The target is a VOC domain-containing protein, and the sequence used may represent one domain of it. The binding site combines strand residues, among them aspartates, glutamines and aromatics, with neighbouring loops.

Target sequence: MNLNQLDIIVSNVPQVCADLEHILDKKADYADDGFAQFTIGSHCLMLSQNHLVPLENFQSGIIIHIEVEDVDQNYKRLNELGIKVLHGPTVTDWGTESLLVQGPAGLVLDFYRMK

Starting binder, a nanobody (VHH): QVQLQESGGGLVQAGGSLRLSCAASGGTSSIFIMAWFRQAPGKAREFAAGIIVRHQHTDYEDSVKGRFTISRDNAKNTMYLQMNSLKPEDTAVYYCAADVDVRPVRFKEQESYDYWGKGTQVTVSS

Co-folded model of the target and the binder:
Amino acid sequence: MNLNQLDIIVSNVPQVCADLEHILDKKADYADDGFAQFTIGSHCLMLSQNHLVPLENFQSGIIIHIEVEDVDQNYKRLNELGIKVLHGPTVTDWGTESLLVQGPAGLVLDFYRMK
Amino acid sequence: QVQLQESGGGLVQAGGSLRLSCAASGGTSSIFIMAWFRQAPGKAREFAAGIIVRHQHTDYEDSVKGRFTISRDNAKNTMYLQMNSLKPEDTAVYYCAADVDVRPVRFKEQESYDYWGKGTQVTVSS
Repeated sequence: MNLNQLDIIVSNVPQVCADLEHILDKKADYADDGFAQFTIGSHCLMLSQNHLVPLENFQSGIIIHIEVEDVDQNYKRLNELGIKVLHGPTVTDWGTESLLVQGPAGLVLDFYRMK
Repeated sequence: QVQLQESGGGLVQAGGSLRLSCAASGGTSSIFIMAWFRQAPGKAREFAAGIIVRHQHTDYEDSVKGRFTISRDNAKNTMYLQMNSLKPEDTAVYYCAADVDVRPVRFKEQESYDYWGKGTQVTVSS
């Protein structure tokens, strides 16, 4: 089994995509009015207005953990962008440095590194 | 292995309509994108319309927007192209194509499509 894809159902794909491009410091692989796609390492994150299965728009309760080389540099960059910091940067009891920020559409992103 | 078969082509007068079908069979559960390409006489094959199957998300070449509508019947594994307000420049062989496995979306890139139908002729007379 391989967990390699995540679909997030949102009503305003262009806005969520633009916000993610800024937070991730990365352009979408593809984006239009109703669909956008990011490759993050070996995983694909997709934004869509529609799906074959009827779903409500995403609201909250997911944290996406992204390993980065430099948590403090991301903190500086994200603060300059005016992104809301939810927690950190701080060293955790289990050996990471972690920075949690508020993403678009109720997503939470953790930029972390192993120490 | 996916197999694609187009149908519904023919001769129609300008301003008329046609509906093309592309029936998919074989390993169809892996299809990520289906698309219609077209090739006019003496020209390169070009993208006309595409659909991301799982998301029911569509995109169109500018010259067909508002006139063509792509759709898919998931129960029949069949894609359709409703072509309205047809013009002589729409005359072409229309090909069905399928991209399997989730990859970065590249609707217009022929090389992104793993499987192709044999094509169906659409001729629009003035």

Numbering runs sequentially along each chain, not by an antibody scheme. The binder's CDR2 faces target residues including Asp7, Asp32, Phe35 and Leu52, while its CDR3 lies along target Gln5, Asp29, Tyr30 and Gln37. All structures and all effects of sequence changes are computed rather than measured. Each variant is built on the running best, initially the starting binder, and compared with it.

## Variant 1: D59K

Binder Asp59, in CDR2, sits near the like charge of target Asp32. Given D59K, the variant is expected to bind better than the starting binder. The lysine only grazes target Tyr30 and Asp32, so the gain probably reflects relief of charge repulsion more than a new contact. This variant becomes the running best.

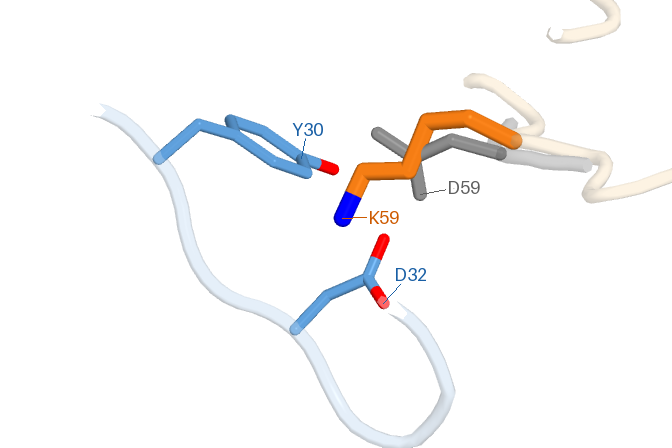
D59K beside target Tyr30 and Asp32, with the old side chain gray, the new one orange and target residues blue. These views use one predicted model apiece and draw its polar contacts as dashes; the description keeps to bonds found in a majority of the models.

## Variant 2: R103T

Binder Arg103, in CDR3, makes a backbone hydrogen bond to target Gln37. Predicted binding is essentially unchanged by R103T. Threonine keeps the bond, which suggests that the main chain does the work here. The running best stands.

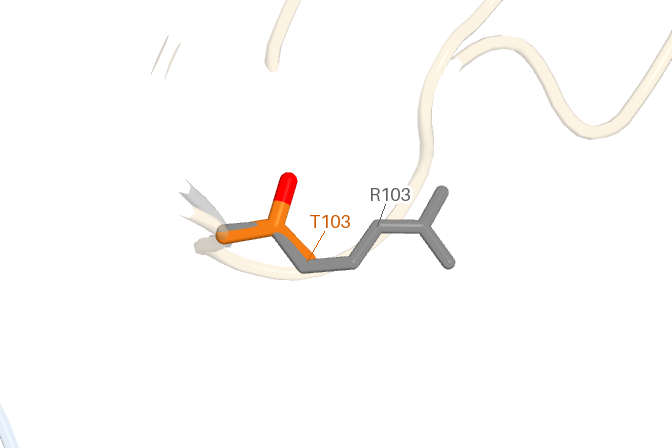
R103T, with no target residue close enough to be drawn.

## Variant 3: F32L and F107N

Binder Phe32, in CDR1, lightly touches target Gln37 and Met46, and binder Phe107, in CDR3, rests against target Tyr30. Here F32L and F107N sharply lower predicted binding, and neither is kept. No reliable pose emerges. Losing the aromatic rings may remove packing or loop support, but their roles cannot be separated.

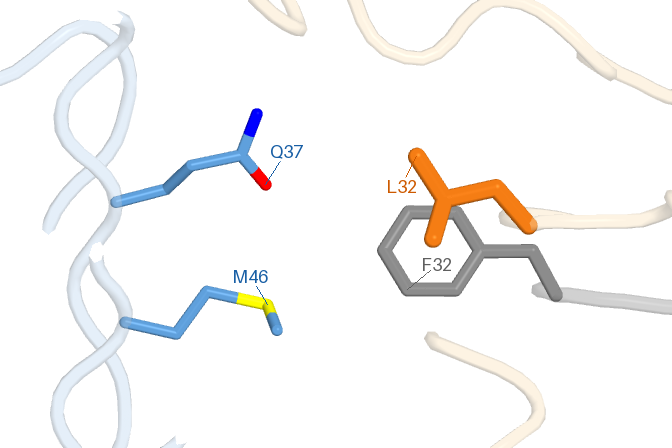
F32L with target Gln37 and Met46.

## Variant 4: K59D and R103Q

Binder Lys59 skims target Tyr30 and Asp32, while binder Arg103 bonds through the backbone to target Gln37. With K59D and R103Q, predicted binding is down, and the pair is discarded. The backbone bond survives, but binder Val102 loses its packing against target Cys44 and Met46. Restoring the acid at position 59 is a plausible cause given variant 1, although R103Q may contribute.

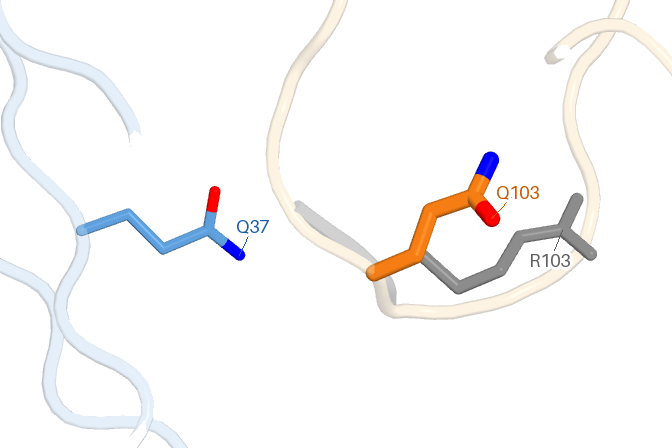
R103Q with target Gln37.

## Variant 5: H55R and P104R

Binder His55, in CDR2, hydrogen-bonds to target Asp7 and nestles against it and target Phe35, Met46 and Ser48. Binder Pro104, in CDR3, contacts target Asp29. Calculations indicate that H55R with P104R strongly disfavors complex formation, so the running best stays. The binder cannot be placed with confidence. Although both old residues adjoin aspartates, long, flexible arginines may fit poorly where compact rings sat.

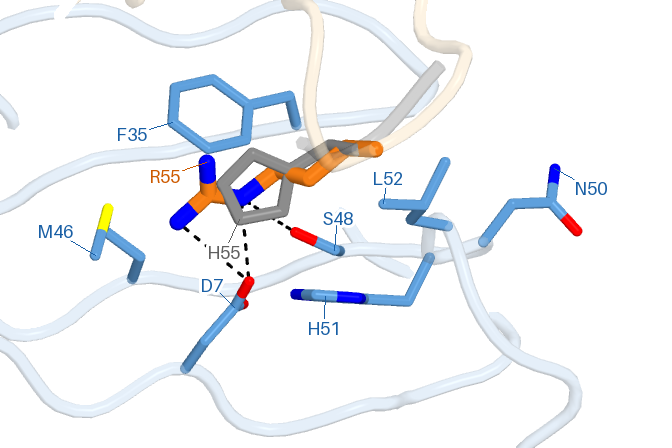
H55R with target residues including Asp7, Phe35, Met46 and Ser48.

## Variant 6: R54T and R103K

Binder Arg54, in CDR2, forms a salt bridge with target Asp7 and a hydrogen bond to target Gln5, leans on target His51, and pairs its backbone with that of target Leu52. Binder Arg103 has its backbone bond to target Gln37. Given R54T and R103K, the variant is expected to fall short of the running best, and it is dropped.

Backbone bonds persist at both positions, and Thr54 adds one to target His51. The links from position 54 to target Gln5 and Asp7 vanish, a likely cost, though the lysine's share is unknown.

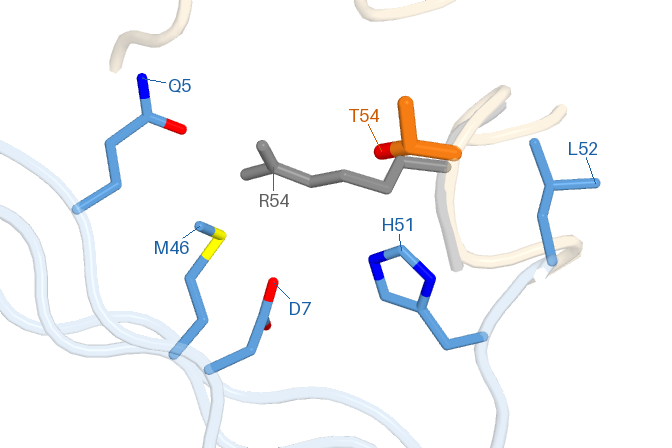
R54T with target Gln5, Asp7, Met46, His51 and Leu52.

## Variant 7: H55N and P104K

Binder His55 bonds to target Asp7 beside target Phe35, and binder Pro104 lies against target Asp29. The predicted effect of H55N with P104K is a large decrease in binding, and both are rejected. The pose is too uncertain to interpret. Asparagine may be too short to reach the aspartate, and lysine lacks proline's rigidity, so either could be responsible.

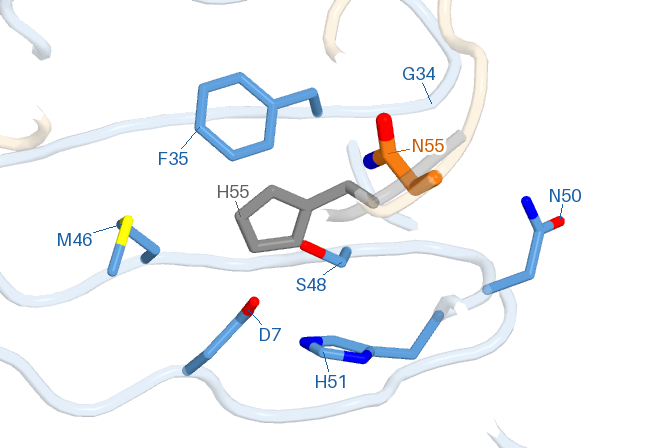
H55N with target residues including Asp7, Phe35, Met46 and Ser48.

## Variant 8: I52T and R54Y

Binder Ile52, in CDR2, packs against target Phe35, and binder Arg54 engages target Gln5 and Asp7. Here I52T and R54Y greatly weaken predicted binding and are not retained. No dependable pose is obtained. The pair makes a hydrophobic contact more polar and removes a positive charge beside an acid, and both may matter.

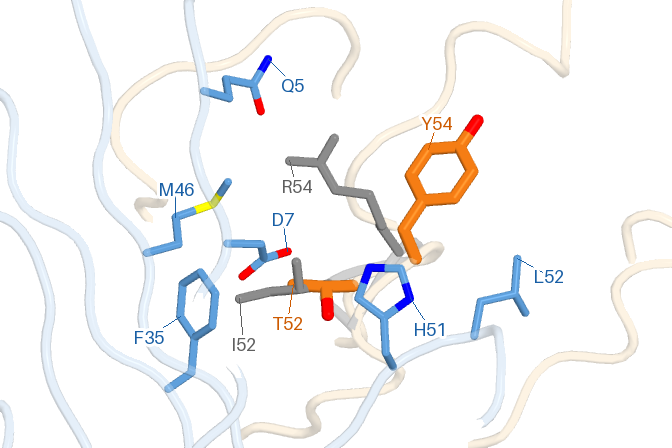
I52T and R54Y with target residues including Gln5, Asp7 and Phe35.

## Variant 9: R54L

This change affects only binder Arg54, the partner of target Gln5 and Asp7. With R54L, predicted binding is down against the running best, which stays in place. Leucine packs against target His51 and Leu52 and keeps the backbone pairing, while binder Val102 loses contact with target Cys44 and Met46. In this setting, hydrophobic packing apparently cannot replace the arginine's polar bonds.

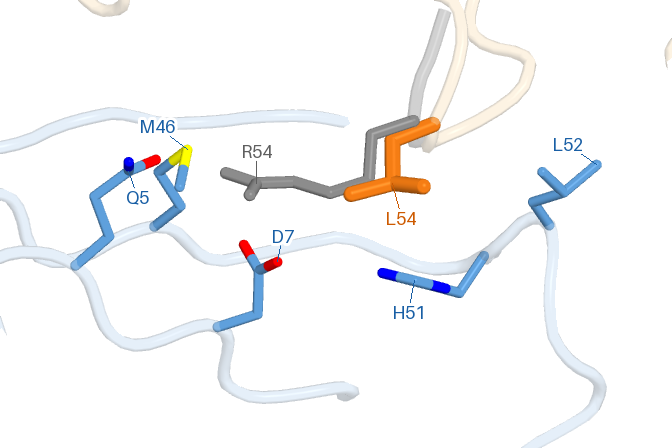
R54L with target Gln5, Asp7, Met46, His51 and Leu52.

## Variant 10: F32Y and R54Y

Binder Phe32 brushes target Gln37 and Met46, and binder Arg54 bonds to target Gln5 and Asp7. Calculations indicate that F32Y with R54Y strongly disfavors the complex, and neither is carried forward. Tyr32 makes only glancing contacts, while Tyr54 holds target Leu52 but lacks the arginine's side-chain bonds. Both R54Y variants fare very poorly, which casts suspicion on that change without isolating it.

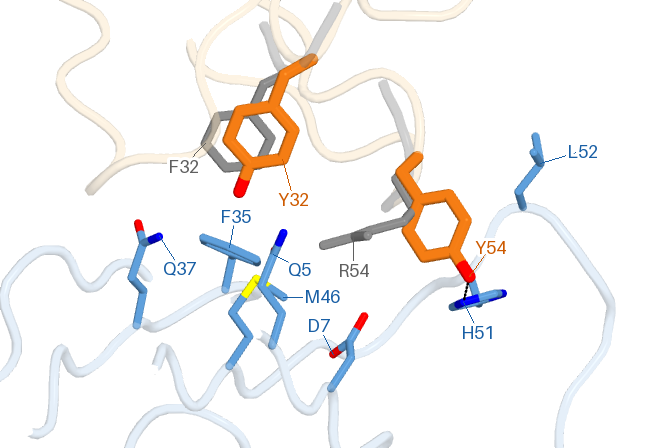
F32Y and R54Y with target residues including Gln5, Asp7, Gln37 and Met46.

## Variant 11: V105L

Binder Val105, in CDR3, sits against target Tyr30 and Phe35 and makes a backbone hydrogen bond to target Gln37. Given V105L, the variant is expected to bind less well than the running best, and it is set aside. Leucine keeps the same contacts, so they do not explain the loss. Valine's preference for an extended backbone is one possible reason.

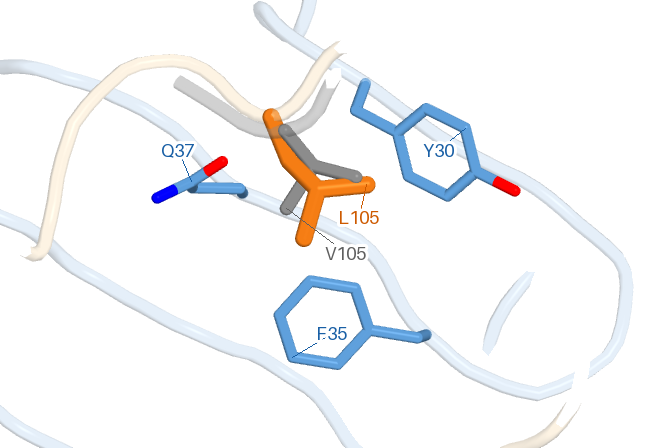
V105L with target Tyr30, Phe35 and Gln37.

## Variant 12: P104R

Binder Pro104 packs against target Asp29. The predicted effect of P104R alone is a decrease in binding, so proline stays. The arginine forms no salt bridge with that aspartate and only grazes target Gln37. A backbone bond to Gln37 shifts from binder Arg103 to Val102, which loses its packing against target Cys44 and Met46. Proline therefore probably helps hold CDR3 in position. The loss is smaller than in variant 5, suggesting that H55R adds harm there.

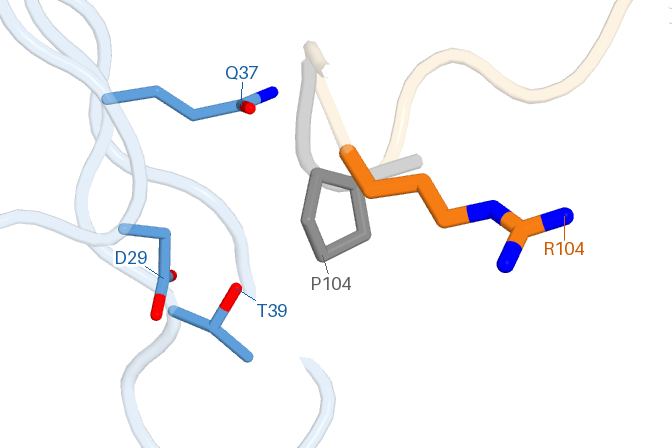
P104R with target Asp29, Gln37 and Thr39.

## Variant 13: R54L and H55Q

Binder Arg54 bonds to target Gln5 and Asp7, and binder His55 bonds to Asp7 while packing against target Phe35, Met46 and Ser48. Here R54L and H55Q raise predicted binding, and the variant becomes the running best.

Leu54 makes only faint contact with target Gln5 and Leu52. Gln55 hydrogen-bonds to both target Gln5 and Asp7 and stays against Phe35, and binder Gln55 and Gln56 each gain a backbone bond to target Asn50. Since R54L alone is unfavorable, glutamine plausibly takes over the arginine's polar role. H55Q is not tested alone, so the gain may need both changes.

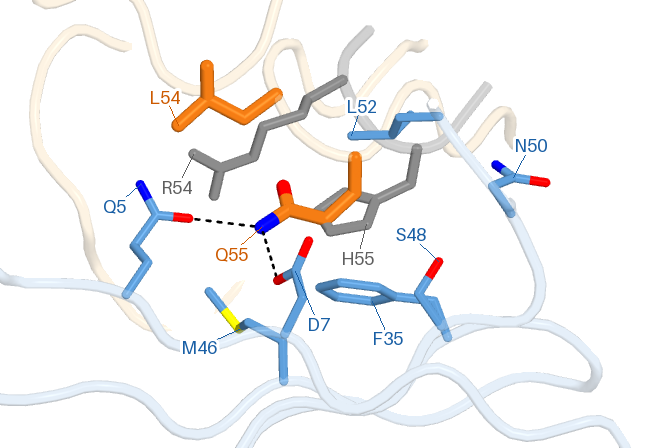
R54L and H55Q with target residues including Gln5, Asp7, Phe35 and Asn50.

## Variant 14: Q55N

Binder Gln55 bonds to target Gln5, Asp7 and Asn50 and contacts target Phe35. With Q55N, predicted binding is down, and glutamine is retained. Asparagine keeps the Phe35 packing and the backbone bond to Asn50 but loses the bonds to Gln5 and Asp7. The same amide on a side chain one methylene shorter apparently cannot reach them.

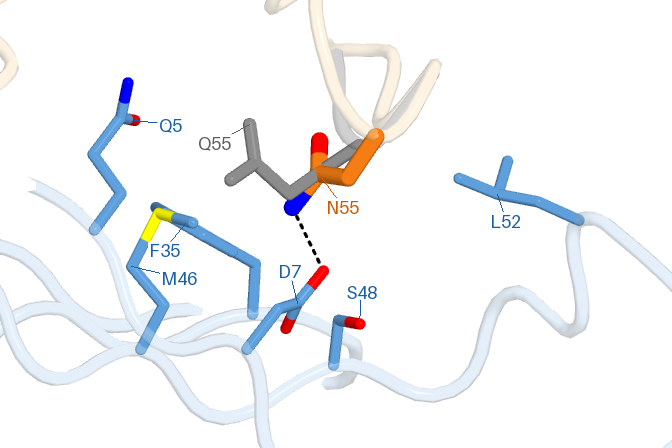
Q55N with target residues including Gln5, Asp7 and Phe35.

## Variant 15: V102I

Binder Val102, in CDR3, lies against target Gln5 and Cys44. Calculations indicate that V102I is roughly neutral toward complex formation, so the running best stands. Isoleucine keeps the Gln5 contact and exchanges Cys44 for target Asn4, suggesting room for an extra methylene but little reward for it.

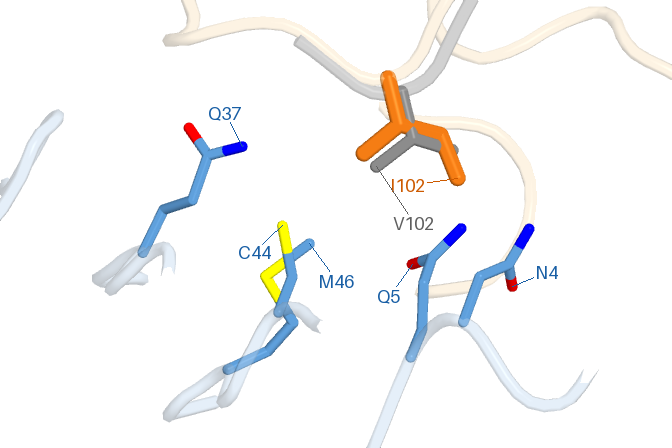
V102I with target residues including Asn4, Gln5 and Cys44.

## Variant 16: Q55Y

Binder Gln55 links target Gln5 and Asp7 and has a backbone bond to target Asn50. Given Q55Y, the variant is expected to trail the running best, and it is not adopted. Tyrosine still bonds to Gln5 and Asp7 and packs more widely, reaching target Met46, Ser48 and His51. However, binder positions 55 and 56 lose their backbone bonds to Asn50. The bulky ring may displace CDR2 enough to outweigh the added packing.

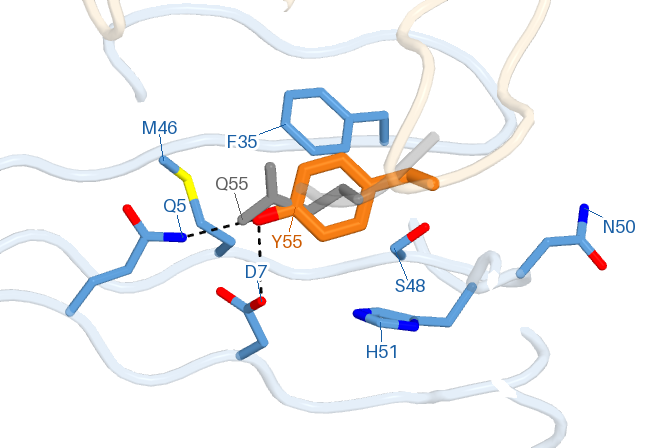
Q55Y with target residues including Gln5, Asp7, Phe35 and Asn50.

## Variant 17: V102I and R103T

Binder Val102 contacts target Gln5 and Cys44, and binder Arg103 bonds through the backbone to target Gln37. No appreciable change in binding is predicted for V102I with R103T, and the running best is kept. Ile102 holds both contacts and adds target Asn4, while Thr103 preserves the bond. Both positions seem tolerant of these changes.

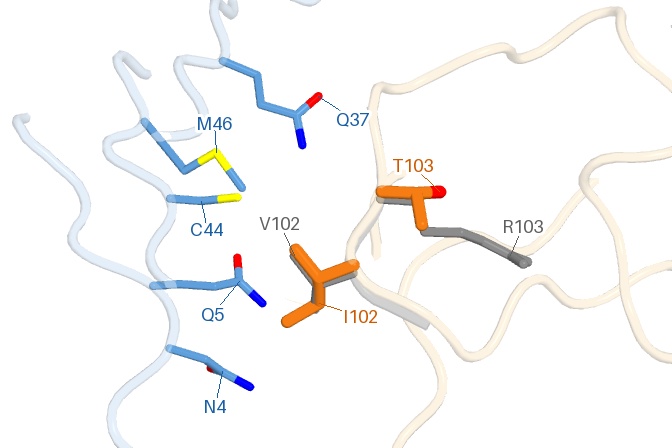
V102I and R103T with target residues including Asn4, Gln5, Gln37 and Cys44.

## Variant 18: R103T

Binder Arg103 has the same backbone bond to target Gln37 as in variant 2, now with the altered CDR2. Here R103T keeps predicted binding about steady and is not carried forward. The bond again persists, implying that the arginine side chain contributes little.

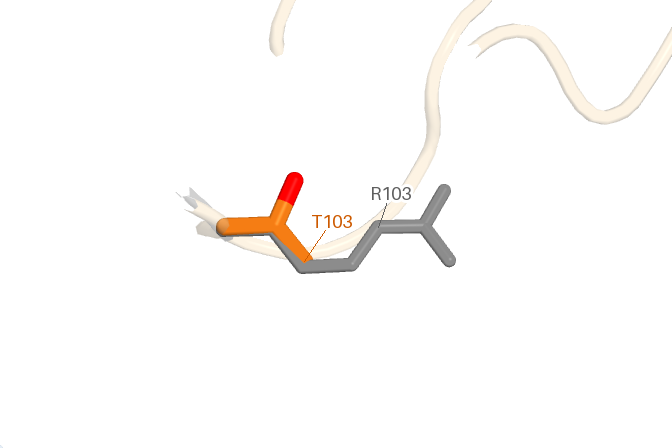
R103T, with no target residue near enough to appear.

## Resulting design and target preferences

The overall best is variant 13, carrying R54L, H55Q and D59K. It is predicted to bind far better than the starting binder, with moderate confidence in the modelled interface.

Its sequence is: QVQLQESGGGLVQAGGSLRLSCAASGGTSSIFIMAWFRQAPGKAREFAAGIIVLQQHTKYEDSVKGRFTISRDNAKNTMYLQMNSLKPEDTAVYYCAADVDVRPVRFKEQESYDYWGKGTQVTVSS

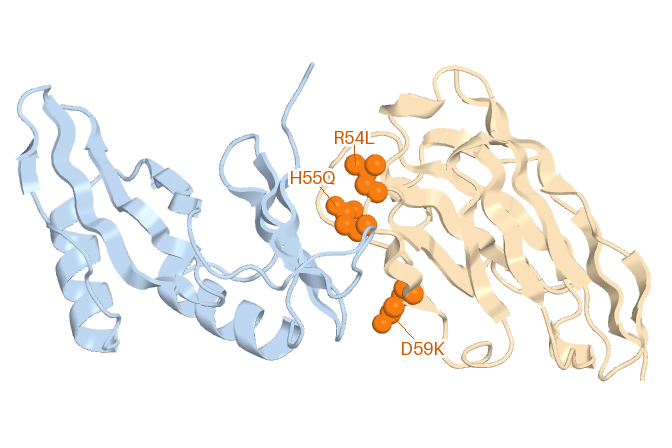
The whole final complex, with the target pale blue, the binder pale orange and side chains that differ from the start as orange spheres.

In CDR2, the predictions favor a polar side chain that reaches target Gln5 and Asp7 while letting the backbone meet target Asn50. Glutamine at binder position 55, alongside Leu54, does this, whereas asparagine appears too short and tyrosine too bulky. With His55 present, Arg54 is preferred. Near target Asp32, to which binder His57 hydrogen-bonds, position 59 favors lysine over an acid.

In CDR3, the predictions favor backbone bonds to target Gln37, with proline at binder position 104 and valine at 105. Position 102 accepts valine or isoleucine, and 103 accepts arginine or threonine. Binder Phe32, Ile52 and Phe107 cover target Met46, Phe35 and Tyr30, respectively, and are best left hydrophobic as they are, although each is changed only in pairs. The predictions argue against replacing Pro104 with a basic residue merely because an aspartate is nearby, and against trading well-placed hydrogen bonds for bulk.